# Changes to a nanobody directed at a bacterial ABM domain-containing protein

The target was a bacterial ABM domain-containing protein: MDHVLIIHSVRDYAAWKQVFDEAAALRRRAGELSYQLLRDEHDANRVVHFSRWTSLAEARAFFESPGLEEIRRRAGVEAPEFNYLHGLEQGTL

The starting nanobody, numbered sequentially like the target, was: QLQLVESGGGLVQAGGSMRLSCAASRNFKDYDVGWHRQAPGKQRELVAKILLSFKDYADSVKGRFTISRDNTKNTVYLQMNSLKVEDTAVYYCAAKTWEATAEYWGQGTQVTVSS

Modelled complex:
Amino acid sequence: MDHVLIIHSVRDYAAWKQVFDEAAALRRRAGELSYQLLRDEHDANRVVHFSRWTSLAEARAFFESPGLEEIRRRAGVEAPEFNYLHGLEQGTL
Amino acid sequence: QLQLVESGGGLVQAGGSMRLSCAASRNFKDYDVGWHRQAPGKQRELVAKILLSFKDYADSVKGRFTISRDNTKNTVYLQMNSLKVEDTAVYYCAAKTWEATAEYWGQGTQVTVSS
Repeated sequence: MDHVLIIHSVRDYAAWKQVFDEAAALRRRAGELSYQLLRDEHDANRVVHFSRWTSLAEARAFFESPGLEEIRRRAGVEAPEFNYLHGLEQGTL
Repeated sequence: QLQLVESGGGLVQAGGSMRLSCAASRNFKDYDVGWHRQAPGKQRELVAKILLSFKDYADSVKGRFTISRDNTKNTVYLQMNSLKVEDTAVYYCAAKTWEATAEYWGQGTQVTVSS
């Protein structure tokens, strides 16, 4: 089960979140199946987007596209870090 | 297959206003949608475009034209204010996937601005 972990700073969370919600259809069509949105304990503008994807190839093509790069820039995203991850285990305690 | 239908064109006096509509046959909220125009003897030029909530305008229309989207009606609008004779053209709606892998065009609507 493939996942993407994105860590980035946003200049204005509310403005970024509006774009994030508007782009949900883009992500769903590209292969995003589900997501968790989290933030740093000490920096409310340091946001984590952890998502499950149909494949890492599709996720990479989506997140590294020039079109999405422009969208991130205009949404106020800074210093994005992309981690493309294969699942090892998922459990409930 | 996406179909686009423009409406709202016609004759208007200089200084007047007009709103163009581009209705889509299905939801196109994640498309890059643009209005283009072609005046007689000139090349087609991009006038305005909208992707998500981001809007861009040609310099010749900034402050006078406004692009907007109503996703509940699958429609993109071009509000044209302070019209000039040089705005006379056939206006076309075009939509493309944001990756630019497919592009769809409407039939065009004539806008004529008289002095």

All structures and effects on binding described here were predicted by computation, and none was measured.

1. The first candidate combined D56E in CDR2 with E99N in CDR3, and predicted affinity decreased relative to the starting design. The binder's Asp56 had formed a salt bridge with the target's Arg74, whereas Glu99 had made no lasting contact. Glutamate keeps the charge of aspartate but reaches farther, which may have disturbed that pairing. However, the candidate could not be placed reliably on the target, and neither change was tested alone. The starting design remained the template, meaning the best design so far.

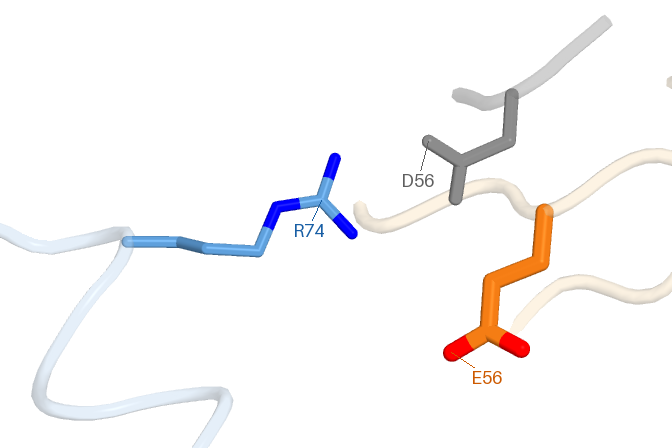
The D56E change beside the target's Arg74, with the old side chain in gray, the new one in orange and target residues in blue. Dashes in these pictures mark polar contacts in a single prediction; the text follows the consensus of the predictions, so the two can differ.

2. With L52E in CDR2, the nanobody was predicted to bind far more weakly than the template. Its Leu52 had rested against the target's Glu22, Ala23, Leu26 and Ile71, a largely nonpolar patch formed by helices. No trustworthy complex emerged for the glutamate version. A negative charge would plausibly be costly to bury there, particularly next to the acidic Glu22.

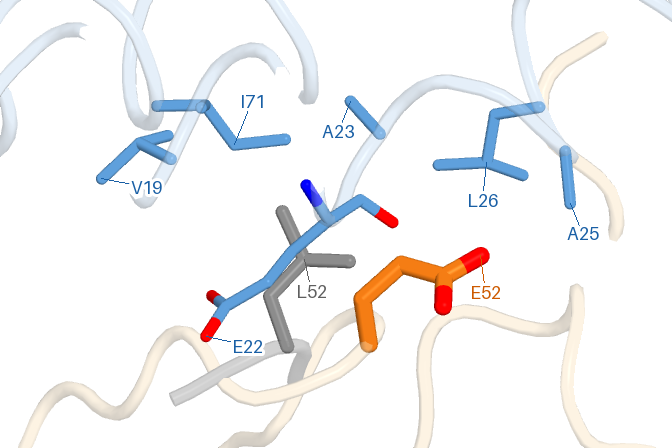
The L52E change among the target's Val19, Glu22, Ala23, Leu26 and Ile71.

3. Pairing D30Q in CDR1 with L52N gave a candidate that was far inferior by the score. The binder's Asp30 had lain against the target's Leu26 and Arg29, forming a salt bridge with the arginine. Neutral glutamine cannot supply that charge, and asparagine at position 52 replaces hydrocarbon surface with a polar amide. Either could have hurt, but the modelled placement was too uncertain to show how.

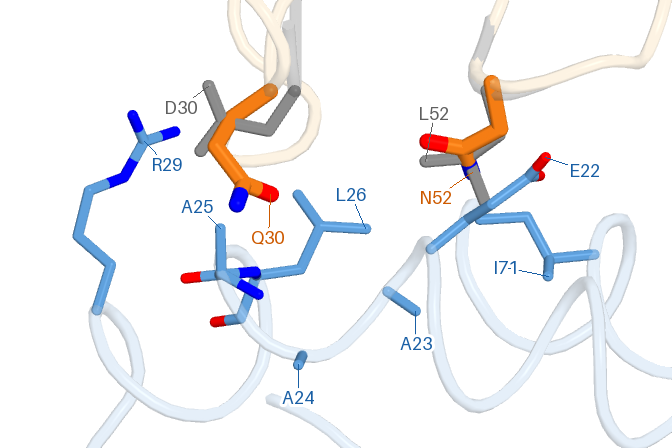
The L52N and D30Q changes, laid onto the template's pose, near the target's Glu22, Ala23, Leu26, Arg29 and Ile71.

4. Next came F54L in CDR2 with E99D, and predicted affinity increased. Leu54 kept the phenylalanine's contacts with the target's Val19, Ile71 and Arg74, and added contact with Ala75 and a backbone hydrogen bond to Arg74. Asp99 only grazed the target's Gly67. Elsewhere, the binder's Asp32 and Lys49 gained salt bridges to Arg74 and Glu70, respectively, although Lys49 also approached the like-charged Arg74 and the binder's Lys55 lost its backbone hydrogen bond to that arginine. The smaller leucine may have let the loop settle differently, but the two changes were not separated here. Both entered the template.

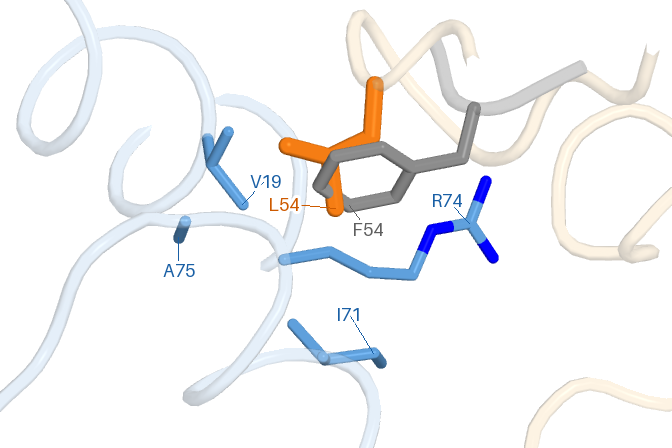
The F54L change with the target's Val19, Ile71, Arg74 and Ala75.

5. When L52Q was introduced into this template, predicted affinity decreased sharply. Leu52 had been in contact with the target's Glu22 and Ala23, and the glutamine version yielded no dependable binding arrangement. Because glutamine is uncharged, repulsion alone could not account for the results at this position. The loss of a hydrophobic side chain was the likelier common cause.

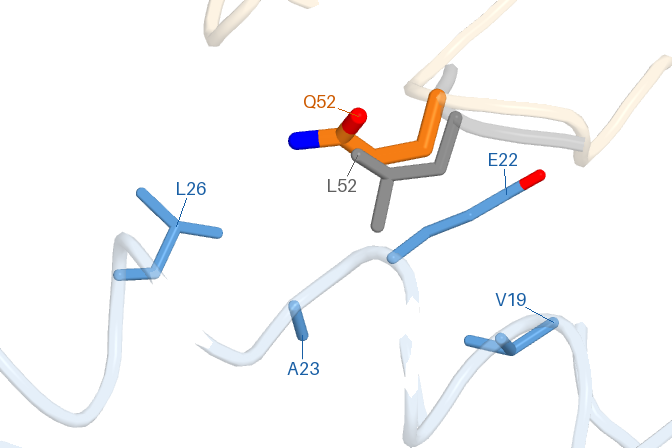
The L52Q change near the target's Val19, Glu22, Ala23 and Leu26.

6. The conservative change I50V in CDR2 left predicted affinity essentially unchanged. Isoleucine and valine both made only marginal contact with the target's Arg74, so shortening the side chain apparently removed little from the interface. The template kept Ile50.

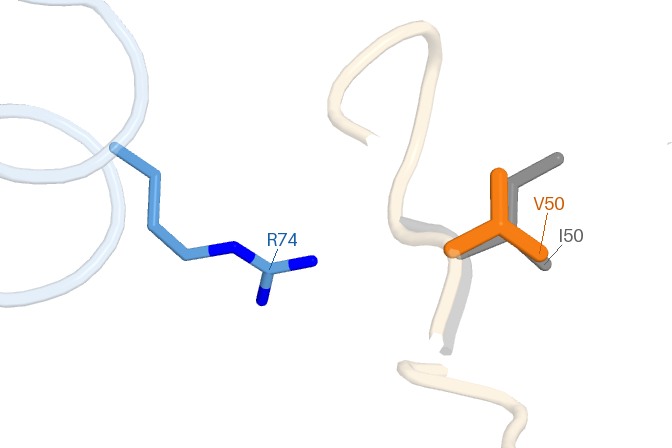
The I50V change and the target's Arg74.

7. The candidate carrying L52F was predicted to bind more tightly. Phe52 retained the contacts with the target's Glu22 and Ala23 and also reached Leu26. The binder's Trp98 gained contact with the target's Ile71, while its Lys49 lost the bridge to Glu70 and its Leu54 lost both the Ile71 contact and the backbone hydrogen bond to Arg74. A larger nonpolar side chain probably covered this helical surface better, consistent with the poor showing of the polar replacements. Phe52 was carried forward.

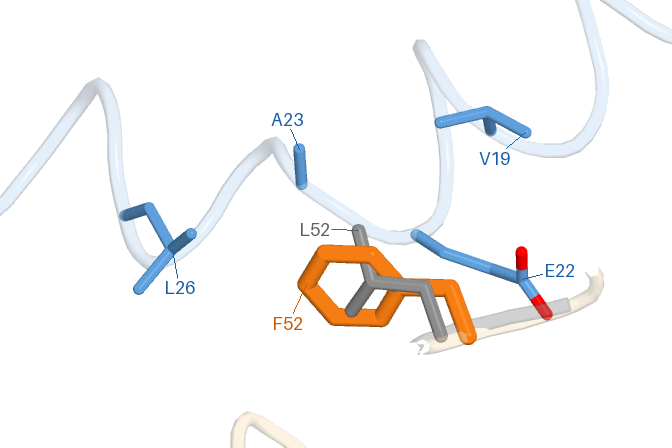
The L52F change against the target's Val19, Glu22, Ala23 and Leu26.

8. At the neighbouring position, S53R was inferior by the score. Ser53 had touched the target's Gln18 and formed hydrogen bonds to Glu22 through both backbone and side chain. Arg53 kept the backbone bond, gained a hydrogen bond to Gln18 and reached Val19, but lost the side-chain bond to Glu22. The binder's Trp98 also lost contact with the target's Gly67. Despite the opposite charges, no salt bridge to Glu22 appeared, perhaps because arginine was too long for so close a partner.

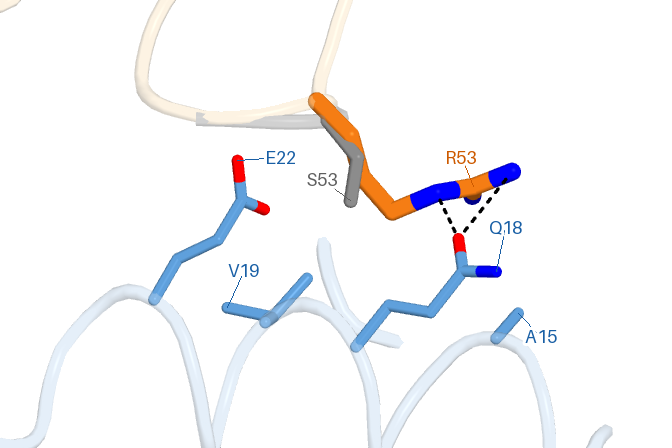
The S53R change with the target's Ala15, Gln18, Val19 and Glu22.

9. Removing that side chain with S53G decreased predicted affinity. Gly53 preserved the backbone hydrogen bond to the target's Glu22 but gave up the side-chain bond and the contact with Gln18. Since no other contacts shifted, the result suggested that serine's hydroxyl was useful, although glycine's flexibility may also have carried a cost. Ser53 stayed.

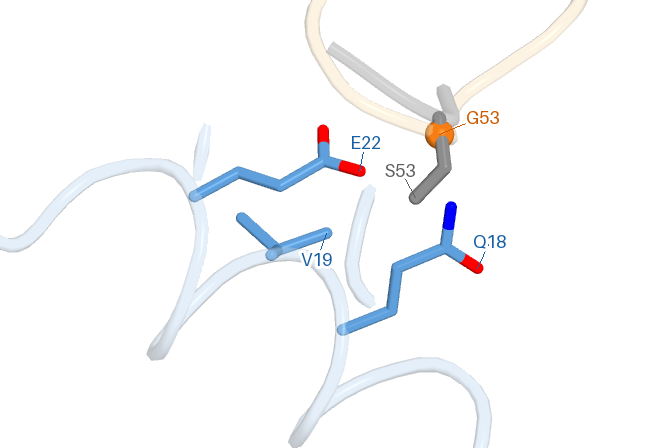
The S53G change beside the target's Gln18, Val19 and Glu22.

10. A candidate with both S53H and W98L was predicted to bind much more weakly. His53 maintained the hydrogen bonding to the target's Glu22 and lay against Gln18, Val19 and Glu22. In CDR3, Trp98 had spanned the target's Leu26, Phe62, Gly67, Leu68 and Ile71, whereas Leu98 packed against only Leu26 and Ile71, with a hydrogen bond between its backbone and that of Gly67. The binder's Phe52 lost Leu26, and its Leu54 exchanged contact with Ala75 for a backbone bond to Arg74. Losing the broad aromatic ring was a plausible cause, but the histidine's share could not be separated.

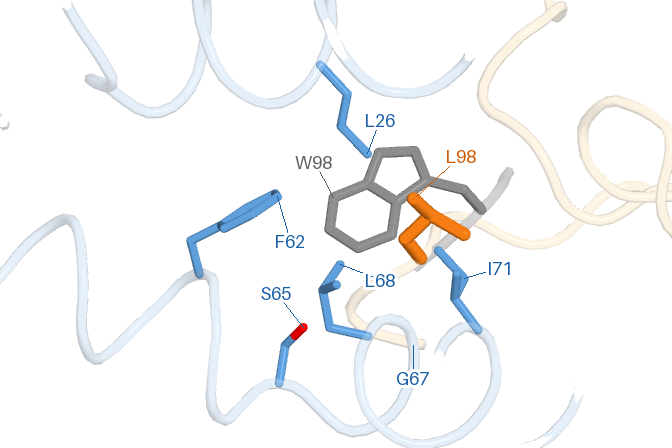
The W98L change among the target's Leu26, Phe62, Ser65, Gly67, Leu68 and Ile71.

11. Together, S53Y and D56W produced a large decrease in predicted affinity. Tyr53 still touched the target's Gln18 and formed a hydrogen bond with Glu22, but the backbone bond to Glu22 disappeared. Trp56 made no persistent contact, so nothing at that position replaced the salt bridge from Asp56 to the target's Arg74. The binder's Leu54 regained a backbone bond to Arg74, which apparently did not offset the lost polar interactions.

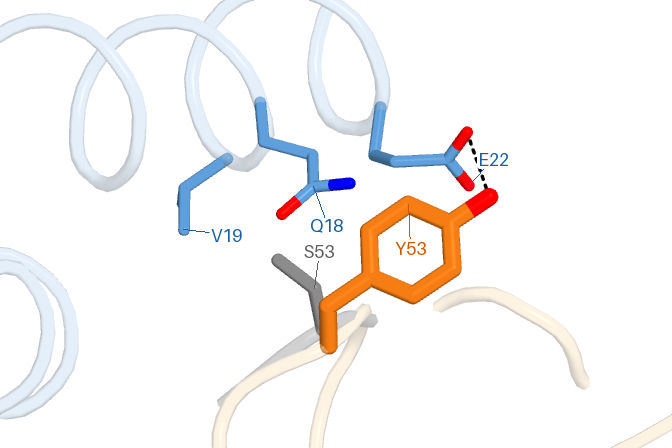
The S53Y change near the target's Gln18, Val19 and Glu22.

12. With L51F in CDR2, the candidate was superior by the score. Phe51 sat against the target's Ile71, just as leucine had. Around it, the binder's Lys49 recovered its salt bridge to Glu70 and its Asp56 added packing against Arg74. Meanwhile, the binder's Asp30 and Phe52 lost contact with the target's Leu26, and its Trp98 with Gly67. The ring may have filled the space beside Ile71 more completely, though these mixed shifts gave no clear explanation. This candidate became the template.

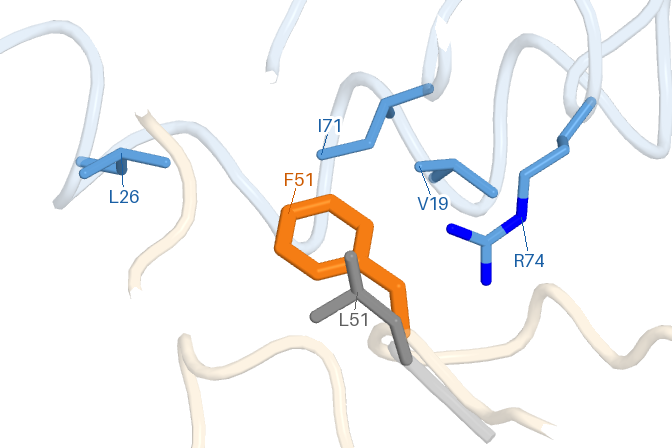
The L51F change with the target's Val19, Leu26, Ile71 and Arg74.

13. Restoring the starting residue through L54F decreased predicted affinity. Phe54 kept leucine's contacts with the target's Val19, Arg74 and Ala75 and added Ile71. The binder's Phe52 also reached Ile71, and its Trp98 reached Ser65 and Gly67. Yet the salt bridges from the binder's Asp32 to Arg74 and from Lys49 to Glu70 vanished, along with the close approach of Lys49 to Arg74. These had all appeared in candidate 4, suggesting that leucine allowed a fit whose charge pairing was worth more than the extra packing. Leu54 was retained.

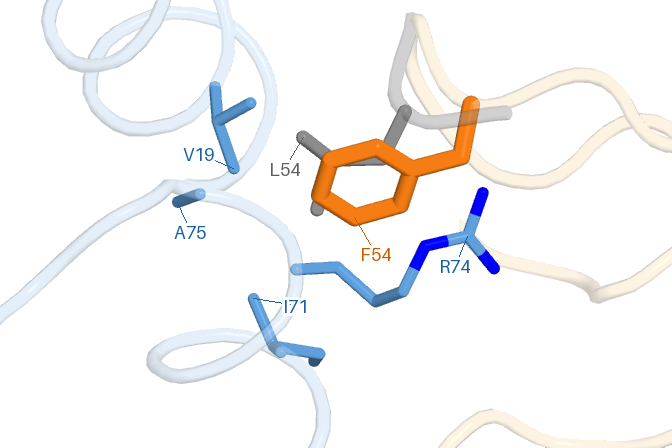
The L54F change against the target's Val19, Ile71, Arg74 and Ala75.

14. The adjacent changes K49L and I50L left the candidate roughly level with the template by the score. Leu49 still lay against the target's Arg74, but lacked both lysine's attraction to Glu70 and its repulsion from Arg74, effects that may have cancelled. Leu50 only brushed Arg74, and contact with the target's Val19 passed from the binder's Leu54 to Phe51. Neither change was adopted.

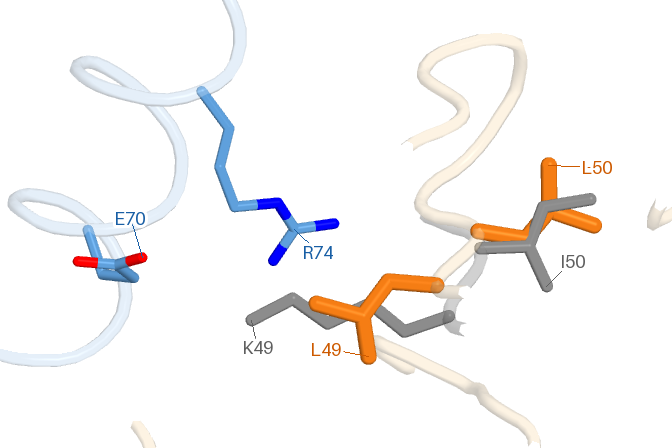
The K49L and I50L changes beside the target's Glu70 and Arg74.

15. After W98Y, the nanobody was predicted to bind about as tightly as before. Tyr98 preserved tryptophan's contacts with the target's Leu26 and Phe62 and added a hydrogen bond between its backbone and that of Leu68. The binder's Asp30 also regained contact with Leu26. Another aromatic ring thus seemed adequate for this nonpolar patch, but offered no clear advantage, and the template kept Trp98.

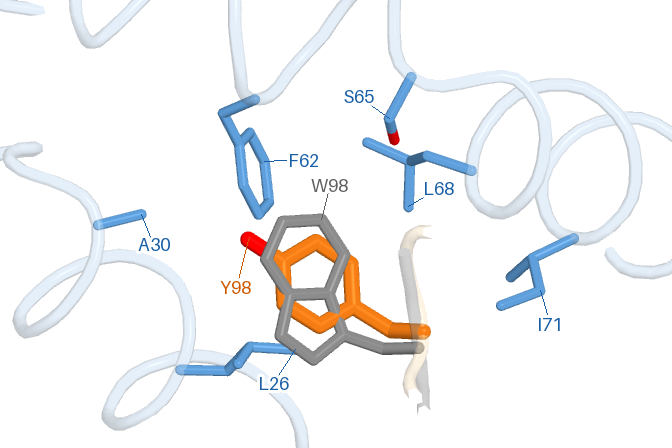
The W98Y change among the target's Leu26, Phe62, Ser65, Leu68 and Ile71.

16. Combining F51L with A100G in CDR3 gave a candidate predicted to bind more weakly. Leu51 still met the target's Ile71, while Gly100 lost alanine's faint contact with Gly67. The binder's Asp56 stopped packing against Arg74, although its Asp30 and Phe52 recovered Leu26 and its Trp98 recovered Gly67. This largely reversed the shifts of candidate 12 and agreed with a preference for Phe51, though the glycine may have contributed.

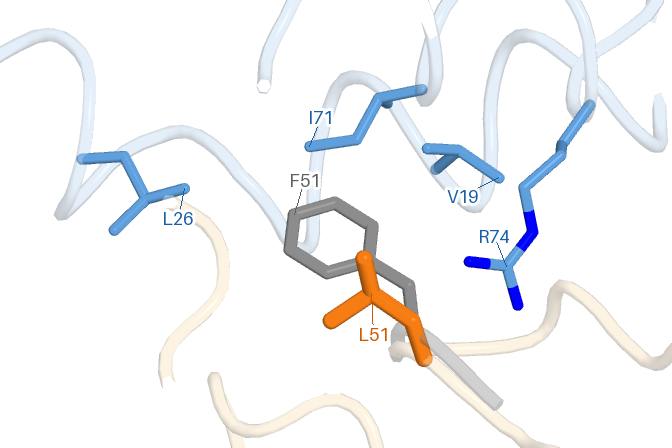
The F51L change near the target's Val19, Leu26, Ile71 and Arg74.

17. The pair K49W and S53H was far inferior to the template by the score. Trp49 touched the target's Arg74 but could not form lysine's salt bridge with Glu70, and the binder's Asp56 lost both its packing and its salt bridge with Arg74. His53 again kept the hydrogen bonds to the target's Glu22 and reached Val19. Since losing the Glu70 bridge had been tolerated in candidate 14, the bulky tryptophan may have done harm by disturbing the pairing of Asp56 with Arg74. Histidine was never tested alone, however, and could also have been responsible.

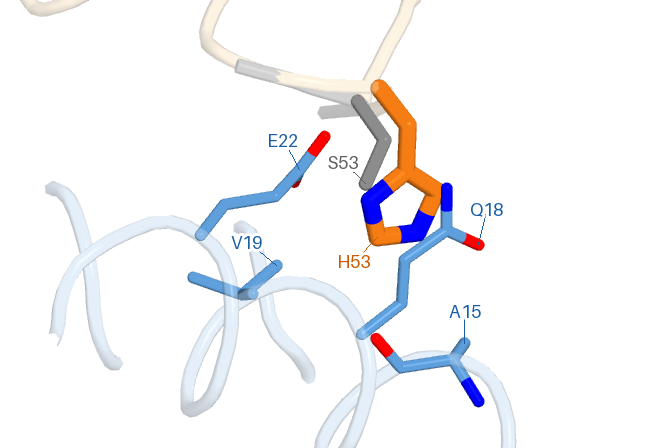
The S53H change with the target's Ala15, Gln18, Val19 and Glu22.

The best design overall was candidate 12, which carried L51F, L52F, F54L and E99D. Its interface was modelled with confidence, and it was predicted to bind far more tightly than the starting nanobody.

Its sequence was: QLQLVESGGGLVQAGGSMRLSCAASRNFKDYDVGWHRQAPGKQRELVAKIFFSLKDYADSVKGRFTISRDNTKNTVYLQMNSLKVEDTAVYYCAAKTWDATAEYWGQGTQVTVSS

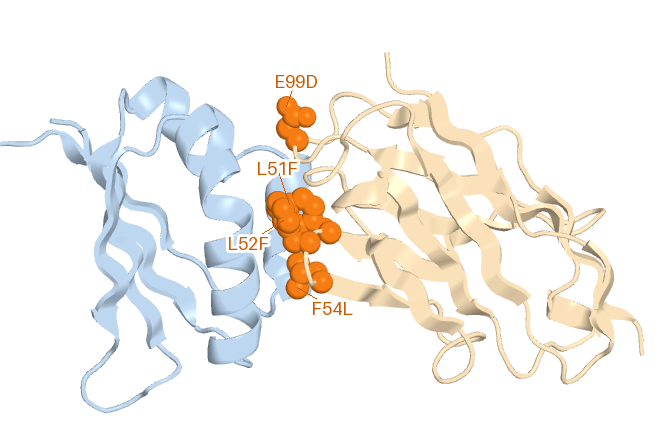
The whole final complex, with the target in pale blue, the binder in pale orange and the side chains that differ from the start as orange spheres.

Against this target, the predictions favoured a binder that laid hydrophobic side chains across the helices. Phenylalanine suited binder position 51, against the target's Ile71, and position 52, against Glu22 and Ala23. Larger was not always better, because leucine outperformed phenylalanine at position 54, beside the target's Val19, Arg74 and Ala75. At position 98, either tryptophan or tyrosine served to cover the target's Leu26 and Phe62.

Around that core, the favoured designs kept short polar side chains: Ser53 for hydrogen bonds to the target's Glu22, Asp30 for a salt bridge to Arg29, and Asp32 and Asp56 for bridges to Arg74. Binder positions 49 and 50 tolerated the aliphatic replacements tried. The predictions argued most clearly against polar or acidic residues at position 52, and also against replacing Ser53. With less certainty, because the evidence came from paired changes, they disfavoured replacing Asp56, placing tryptophan at position 49 or giving up the aromatic ring at position 98.